The target was a nucleotidyltransferase domain-containing protein from a Candidatus Bathyarchaeota archaeon, possibly a single domain of it: MELREKLGLESVIIFGSYAKGNYTTASDIDLLIVFNDEKSSEDEVYKGLMKDIQLPRVELHLIPKKDLKAYKESRWIKVVEKEGIKIL

The starting design was a 69-residue minibinder: PSPDMRRALRVAANPPRVAALMLYIYRAIGDRERYRLVIEALARKIERDGPERHPELVRVYEEALRRLQ

Here is the predicted structure of the unmutated complex.
């Protein structure tokens, strides 16, 4: 079984300054990660991904699938969906 | 590749940190197809611009090749 399926990863989107191209060397790379909370926990997803990500200043924003409806009405999620770069 | 993936591949080579992140993620989840697509995109940019113009990108690319072996 693939790790993607084990962790329940639904999507991964780069957003913020790196998606817009106005980053500096001090900027974080912002990642939005939607995961299926019936398959894994936020802690399991974080630990599973950060074990292999050996890059400084990466910020994970983990959203369980069950909470997507509430988040879709927020202003920042609308910006992420418009300006983000979907990699998964 | 999908339209989303084509956009991601265009961004991946500038800055090199984005390429590195994509490679770490695809390796972690076992997505060998997307992993190779990133490598191919990096190779094309290095060839087009010359490796001396992009020393950090070359390092990211070479490390990714080593991890394939």
């Amino acid at each position: 079984m693939e790790l993607r399926e084990k962790l329940g990863l639904e999507s991964v989107i780069i957003f913020g300054s790196y998606a817009k191209g106005n980053y500096t060397t001090a900027s974080d790379i912002d990642l939005l990660i939607v995961f299926n909370d019936e398959k894994s926990s936020e802690d399991e997803v974080y630990k599973g991904l950060m074990k292999d990500i050996q890059l400084p200043r990466v910020e994970l924003h983990l959203i369980p699938k069950k909470d997507l409806k509430a988040y879709k009405e927020s202003r920042w999620i609308k910006v992420v969906e418009k300006e983000g770069i979907k990699i998964l | 590749p999908s339209p989303d993936m084509r956009r991601a591949l265009r961004v991946a080579a500038n800055p090199p940190r984005v390429a590195a992140l994509m490679l770490y993620i695809y390796r972690a989840i076992g997505d060998r197809e997307r992993y190779r697509l990133v490598i191919e995109a990096l190779a094309r940019k290095i060839e087009r611009d010359g490796p001396e113009r992009h020393p950090e990108l070359v390092r990211v690319y070479e490390e990714a090749l080593r991890r394939l072996q």

The site was a largely hydrophobic surface formed by target strand residues Ile29, Leu31, Ile85 and Ile87, flanked by Tyr18, Tyr23 and the Asp52–Arg57 loop. The binder's second helix made most of the contacts, assisted by the first. All structures, and all verdicts on whether binding rose, fell or held, were computed rather than measured. Each candidate carried substitutions in the best binder so far, termed the parent sequence.

The first candidate was Ala8Glu/Arg17Ile. Ala8 only grazed the target, whereas Arg17, in helix 2, hydrogen-bonded to target Tyr18 and the backbone of Ser27 and Pro56. Predicted affinity was lower. Ile17 lay against target Tyr18, Ile29 and Leu55 without those bonds, and helix 1 lost some packing, so either substitution could have been responsible.

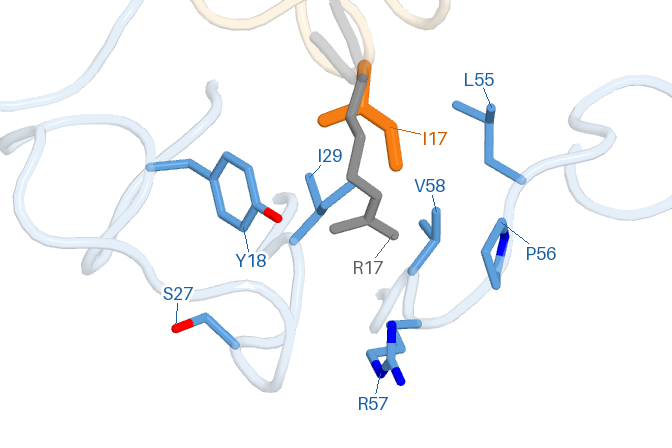
Arg17Ile, with the old side chain gray, the new one orange and target residues, including Tyr18, Ser27 and Pro56, blue. Each close-up shows one of several predicted models, with close polar atoms joined by dashes; the discussion ignores those that don't recur across predictions.

Arg17Leu/Arg34Trp replaced the same arginine and another in helix 3, which sat near the like charge of target Arg4. The pair was predicted to be harmful. Leu17 touched target Tyr18 and Ile29, while Trp34 found no steady partner. Leucine may have been a poor match for the backbone polar groups around position 17.

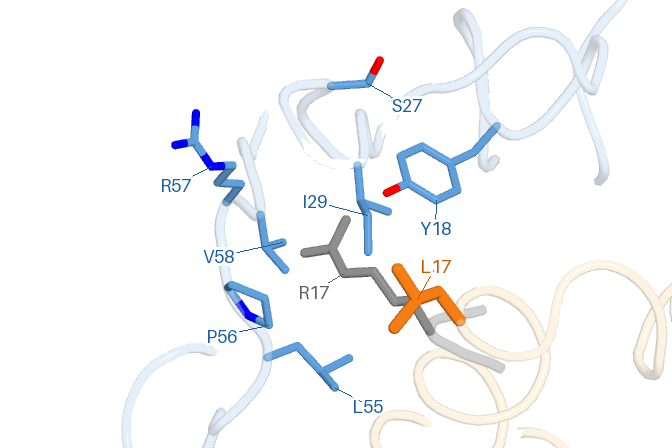
Arg17Leu among target Tyr18, Ile29 and Pro56.

Arg17Glu alone reversed the charge of this hydrogen-bonding residue, which lay close to target Arg57. It was predicted to be harmless. Glu17 made only glancing contacts, so the arginine's bonds were evidently dispensable. Relief of charge repulsion, or a new bond from binder Tyr24 to the target Leu49 backbone, may have compensated. The parent sequence was retained.

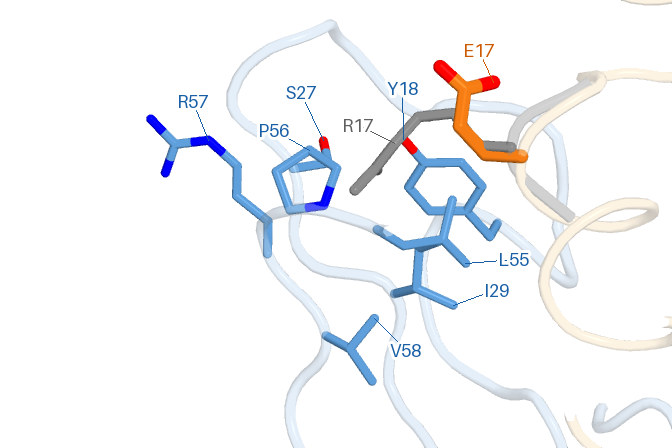
Arg17Glu with target Tyr18, Leu55 and Arg57.

In Met5Ala/Ala20Ser/Ile29Leu, Met5 had no stable contact, Ala20 brushed target Leu55, and Ile29, ending helix 2, rested on target Arg4 and Leu88. Predicted affinity was lower. Ser20 packed against target Leu55, and Leu29 kept its partners while adding a backbone bond to target Met1, which left the decline unexplained.

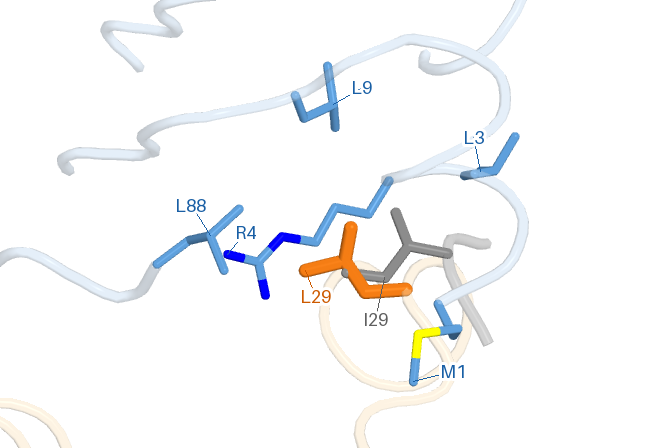
Ile29Leu beside target Met1, Arg4 and Leu88.

Arg17Tyr/Leu21Tyr/Tyr24Ser altered the arginine and two further helix 2 residues: Leu21, seated on target Ile29, Leu31 and Ile53, and Tyr24, lying along target Asp52–Gln54. The combination was predicted to be harmful. Both new tyrosines bonded to the target loop's backbone, but Tyr21 lacked the Leu31 contact and Ser24 scarcely reached the loop. Lost packing may have outweighed the new bonds.

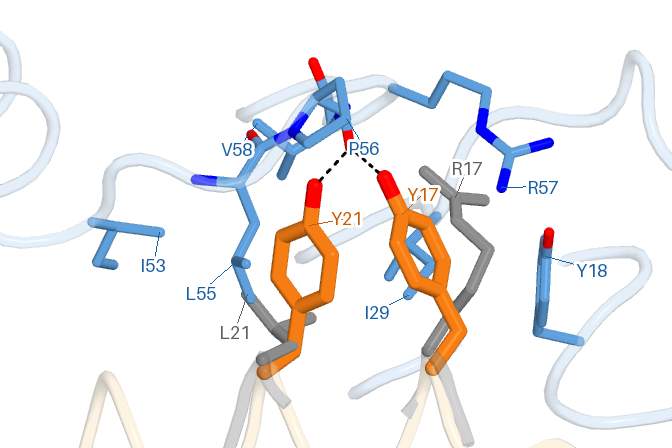
Leu21Tyr and Arg17Tyr with target Tyr18, Leu55 and Pro56.

Arg7Gln/Asp31Glu/Arg34Trp removed a helix 1 arginine bonded to the backbone of target Glu83 and Gly84, lengthened an unengaged loop aspartate, and replaced the arginine near target Arg4. Predicted affinity was about the same, and the candidate was not adopted. Glu31 formed a salt bridge with target Arg4 and Trp34 met Leu88, perhaps offsetting the bonds that Gln7 no longer made.

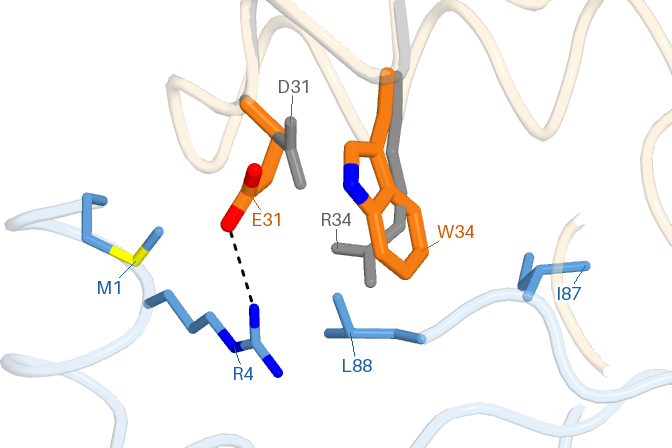
Arg34Trp and Asp31Glu near target Arg4 and Leu88.

Asp4Glu/Pro15Ala changed a helix 1 residue touching target Lys86 and a loop proline lying against target Tyr18 and Tyr23. Predicted affinity was much higher, and this became the parent sequence. Ala15 kept both tyrosine contacts, Glu4 only skimmed Lys86, and binder Ile25 gained packing against target Ile53. These small shifts hardly explained so large a gain; removing proline may have let helix 2 settle better, but neither substitution was tested alone.

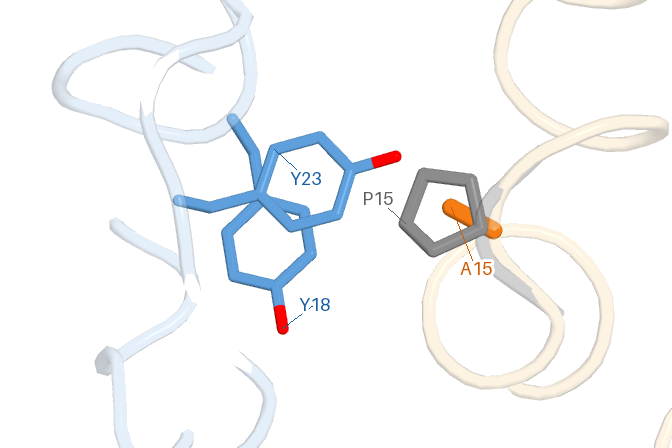
Pro15Ala with target Tyr18 and Tyr23.

Leu21Ala shortened a side chain now nestled among target Ile14, Ile29, Leu31 and Ile53. It was predicted to be very harmful. Ala21 reached only target Ile29, suggesting that leucine's bulk had filled a hydrophobic hollow that a methyl group left mostly empty.

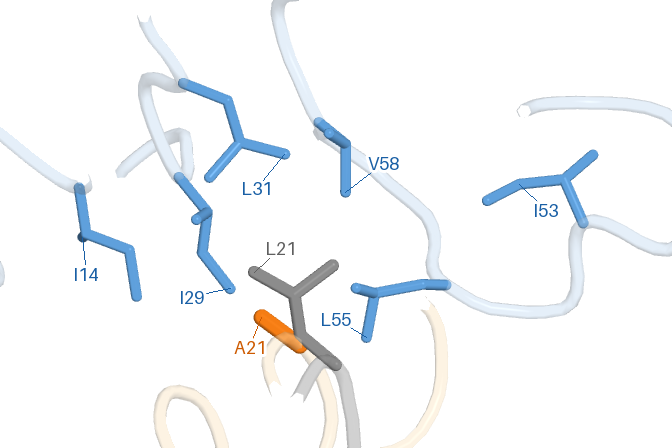
Leu21Ala among target Ile14, Ile29, Leu31 and Ile53.

Ala15Val/Arg17Gln enlarged the residue facing the two target tyrosines and replaced the arginine, which by now also bonded to the target Arg57 backbone. The candidate had lower predicted affinity. Val15 still touched both tyrosines, but Gln17 merely leaned on target Tyr18, and the backbone of binder Asn14 lost its bond to target Tyr23. Either loss of hydrogen bonding could have contributed.

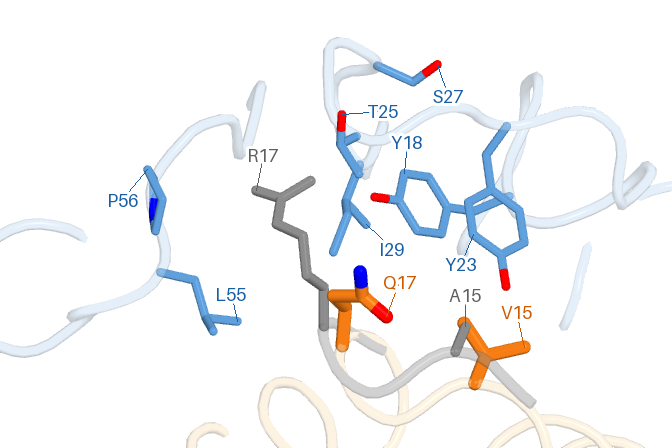
Arg17Gln and Ala15Val beside target Tyr18, Tyr23 and Ser27.

Gly30Asp affected the loop after helix 2, where glycine had made slight contact with target Glu2. It was predicted to be helpful and was carried forward. Asp30 had no consistent target partner, so the contacts offered no explanation, although an effect on loop conformation or overall charge was possible.

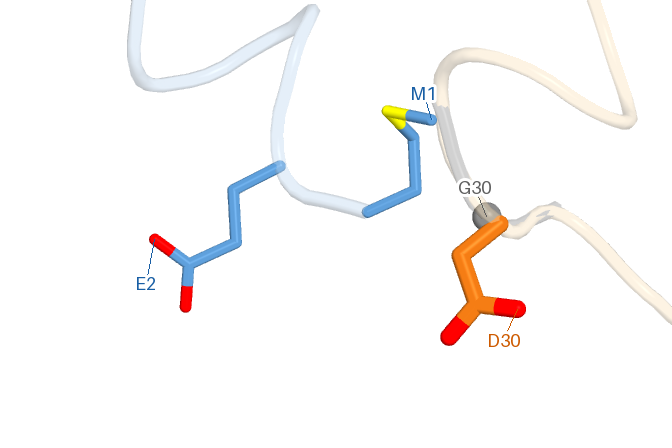
Gly30Asp with target Met1 and Glu2.

Arg17Ile/Arg27Ser/Arg34Gly removed three arginines: the first hydrogen-bonded to the target, the second unengaged, the third near target Arg4. Together the substitutions were predicted to be harmful. Ile17 packed against target Tyr18 and Ile29, Ser27 and Gly34 made no lasting contact, and binder Leu21 and Tyr24 lost target Ile53 and Gln54, respectively. A looser hold on that part of the loop was a plausible cause.

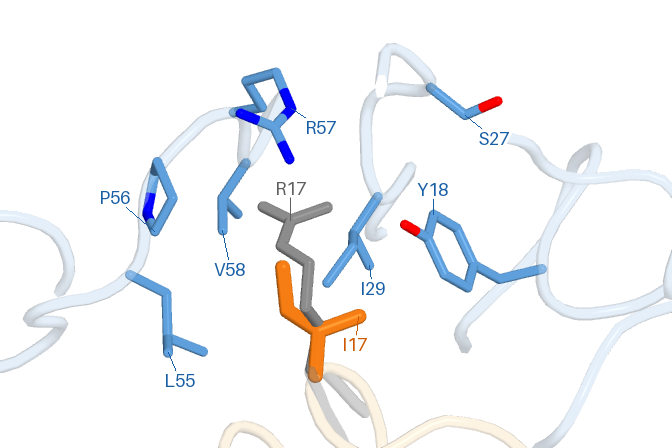
Arg17Ile with target Tyr18, Ile29 and Arg57.

Arg17Phe/Met22Gln exchanged the hydrogen-bonding arginine for an aromatic residue, and a methionine lying on target Ile87 for an amide. Predicted affinity was much lower. Phe17 packed along target Ile29 and Leu55–Arg57 without engaging Tyr18, while Gln22 stayed on Ile87. A nonpolar ring beside backbone polar groups and an amide on a hydrophobic strand may both have been costly.

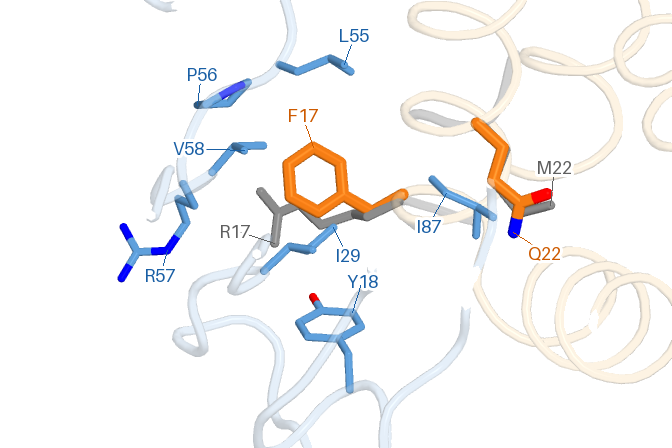
Arg17Phe and Met22Gln with target Ile29, Pro56 and Ile87.

Leu21Arg/Ile25Phe changed the leucine in the hydrophobic hollow and its neighbor one turn along, which touched target Ile53. The pair was predicted to be strongly harmful. Arg21 bonded to the target Arg57 backbone but gave up Ile14, Leu31 and Ile53, while Phe25 reached target Leu9, Val12, Ile87 and Leu88. Placing a charge at this nonpolar site probably accounted for part of the loss.

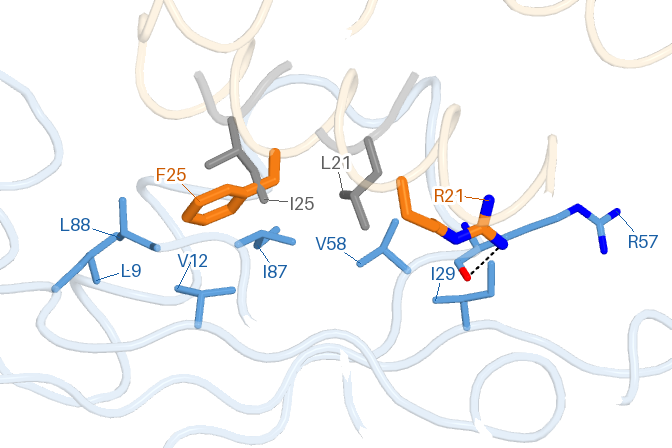
Leu21Arg and Ile25Phe among target Val12, Ile29, Arg57 and Leu88.

Tyr24Gln/Ala28Lys/Ile29Val remodeled the end of helix 2. Tyr24 had engaged target Ile53 and Gln54, Ala28 target Leu3 and Asp52, and Ile29 target Leu3, Arg4 and Leu88. Predicted affinity was higher, and all three entered the parent sequence. Gln24 preserved the Ile53 packing and Gln54 backbone bond, and Val29 kept Arg4 and Leu88. Lys28 formed a salt bridge with target Asp52, bonded to the Gly48 backbone and lay across Leu49, making it a likely but unproven source of the gain.

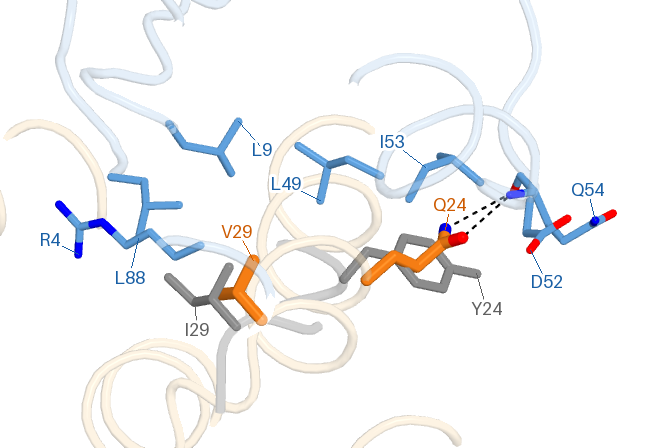
Ile29Val and Tyr24Gln with target Arg4, Ile53, Gln54 and Leu88.

Glu4Trp/Ala20Ile enlarged one residue resting on target Lys86 and another just reaching target Leu55. This was predicted to be harmless, and the parent sequence stood. Trp4 spread over target Lys86–Leu88 and Ile20 packed against Leu55, but these contacts may have been too peripheral to add much.

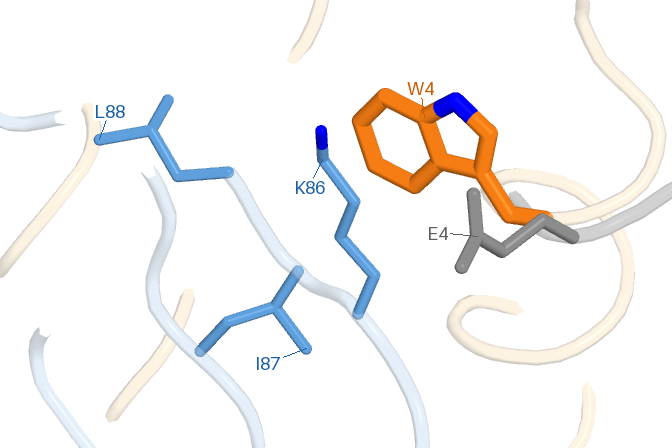
Glu4Trp beside target Lys86, Ile87 and Leu88.

Ile25Phe, on its own, replaced a residue loosely surrounded by target Val12, Leu31, Leu49, Ile53, Ile87 and Leu88. Predicted affinity was lower. The ring pressed against target Leu9, Val12, Leu49 and Leu88, but binder Gln24 lost target Ile53, and binder Arg17 its backbone bond to target Arg57. The extra bulk may have displaced the helix.

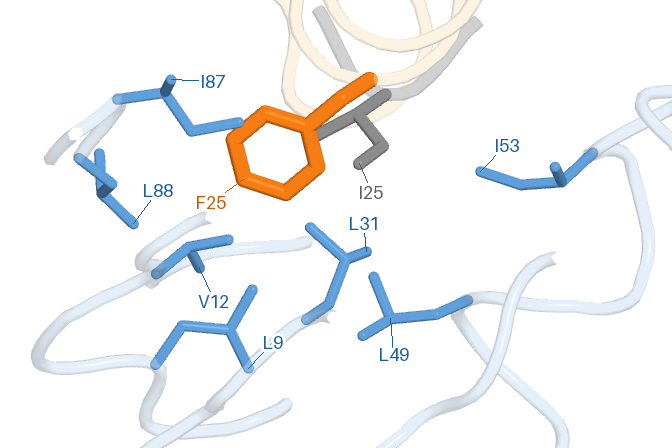
Ile25Phe among target Leu9, Val12, Leu49 and Leu88.

The best design, with much higher predicted affinity than the start and a confidently modeled interface, carried Asp4Glu/Pro15Ala/Tyr24Gln/Ala28Lys/Ile29Val/Gly30Asp: PSPEMRRALRVAANAPRVAALMLQIYRKVDDRERYRLVIEALARKIERDGPERHPELVRVYEEALRRLQ

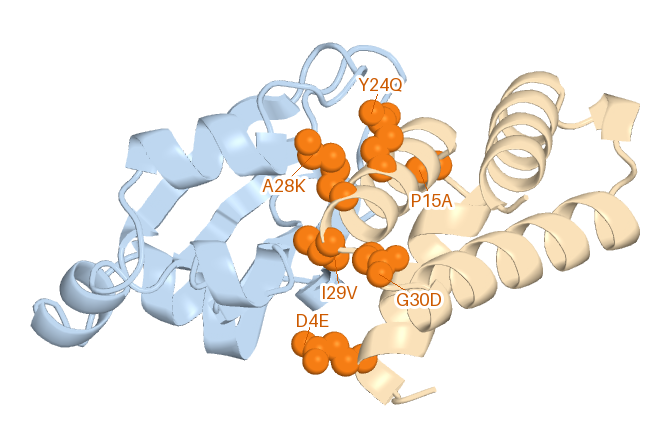
The final complex, with the target pale blue, the binder pale orange and side chains differing from the start as orange spheres.

Overall, the predictions favored a binder whose second helix presented medium-sized hydrophobic side chains to the target strands: leucine at 21, isoleucine at 25 and, less certainly, methionine at 22. Around them, binder Arg7, Gln24 and Tyr26 hydrogen-bonded to the target backbone, and Lys28 paired with target Asp52. Binder position 17 accepted arginine or glutamate, whereas every candidate with an uncharged residue there fared worse, though always alongside other substitutions. Glu4 with Ala15, and Asp30, were also favored, for reasons the contacts left unclear. The predictions argued against shrinking position 21, probably against charging it, and against phenylalanine at 25; added bulk at 4 and 20 brought no evident benefit.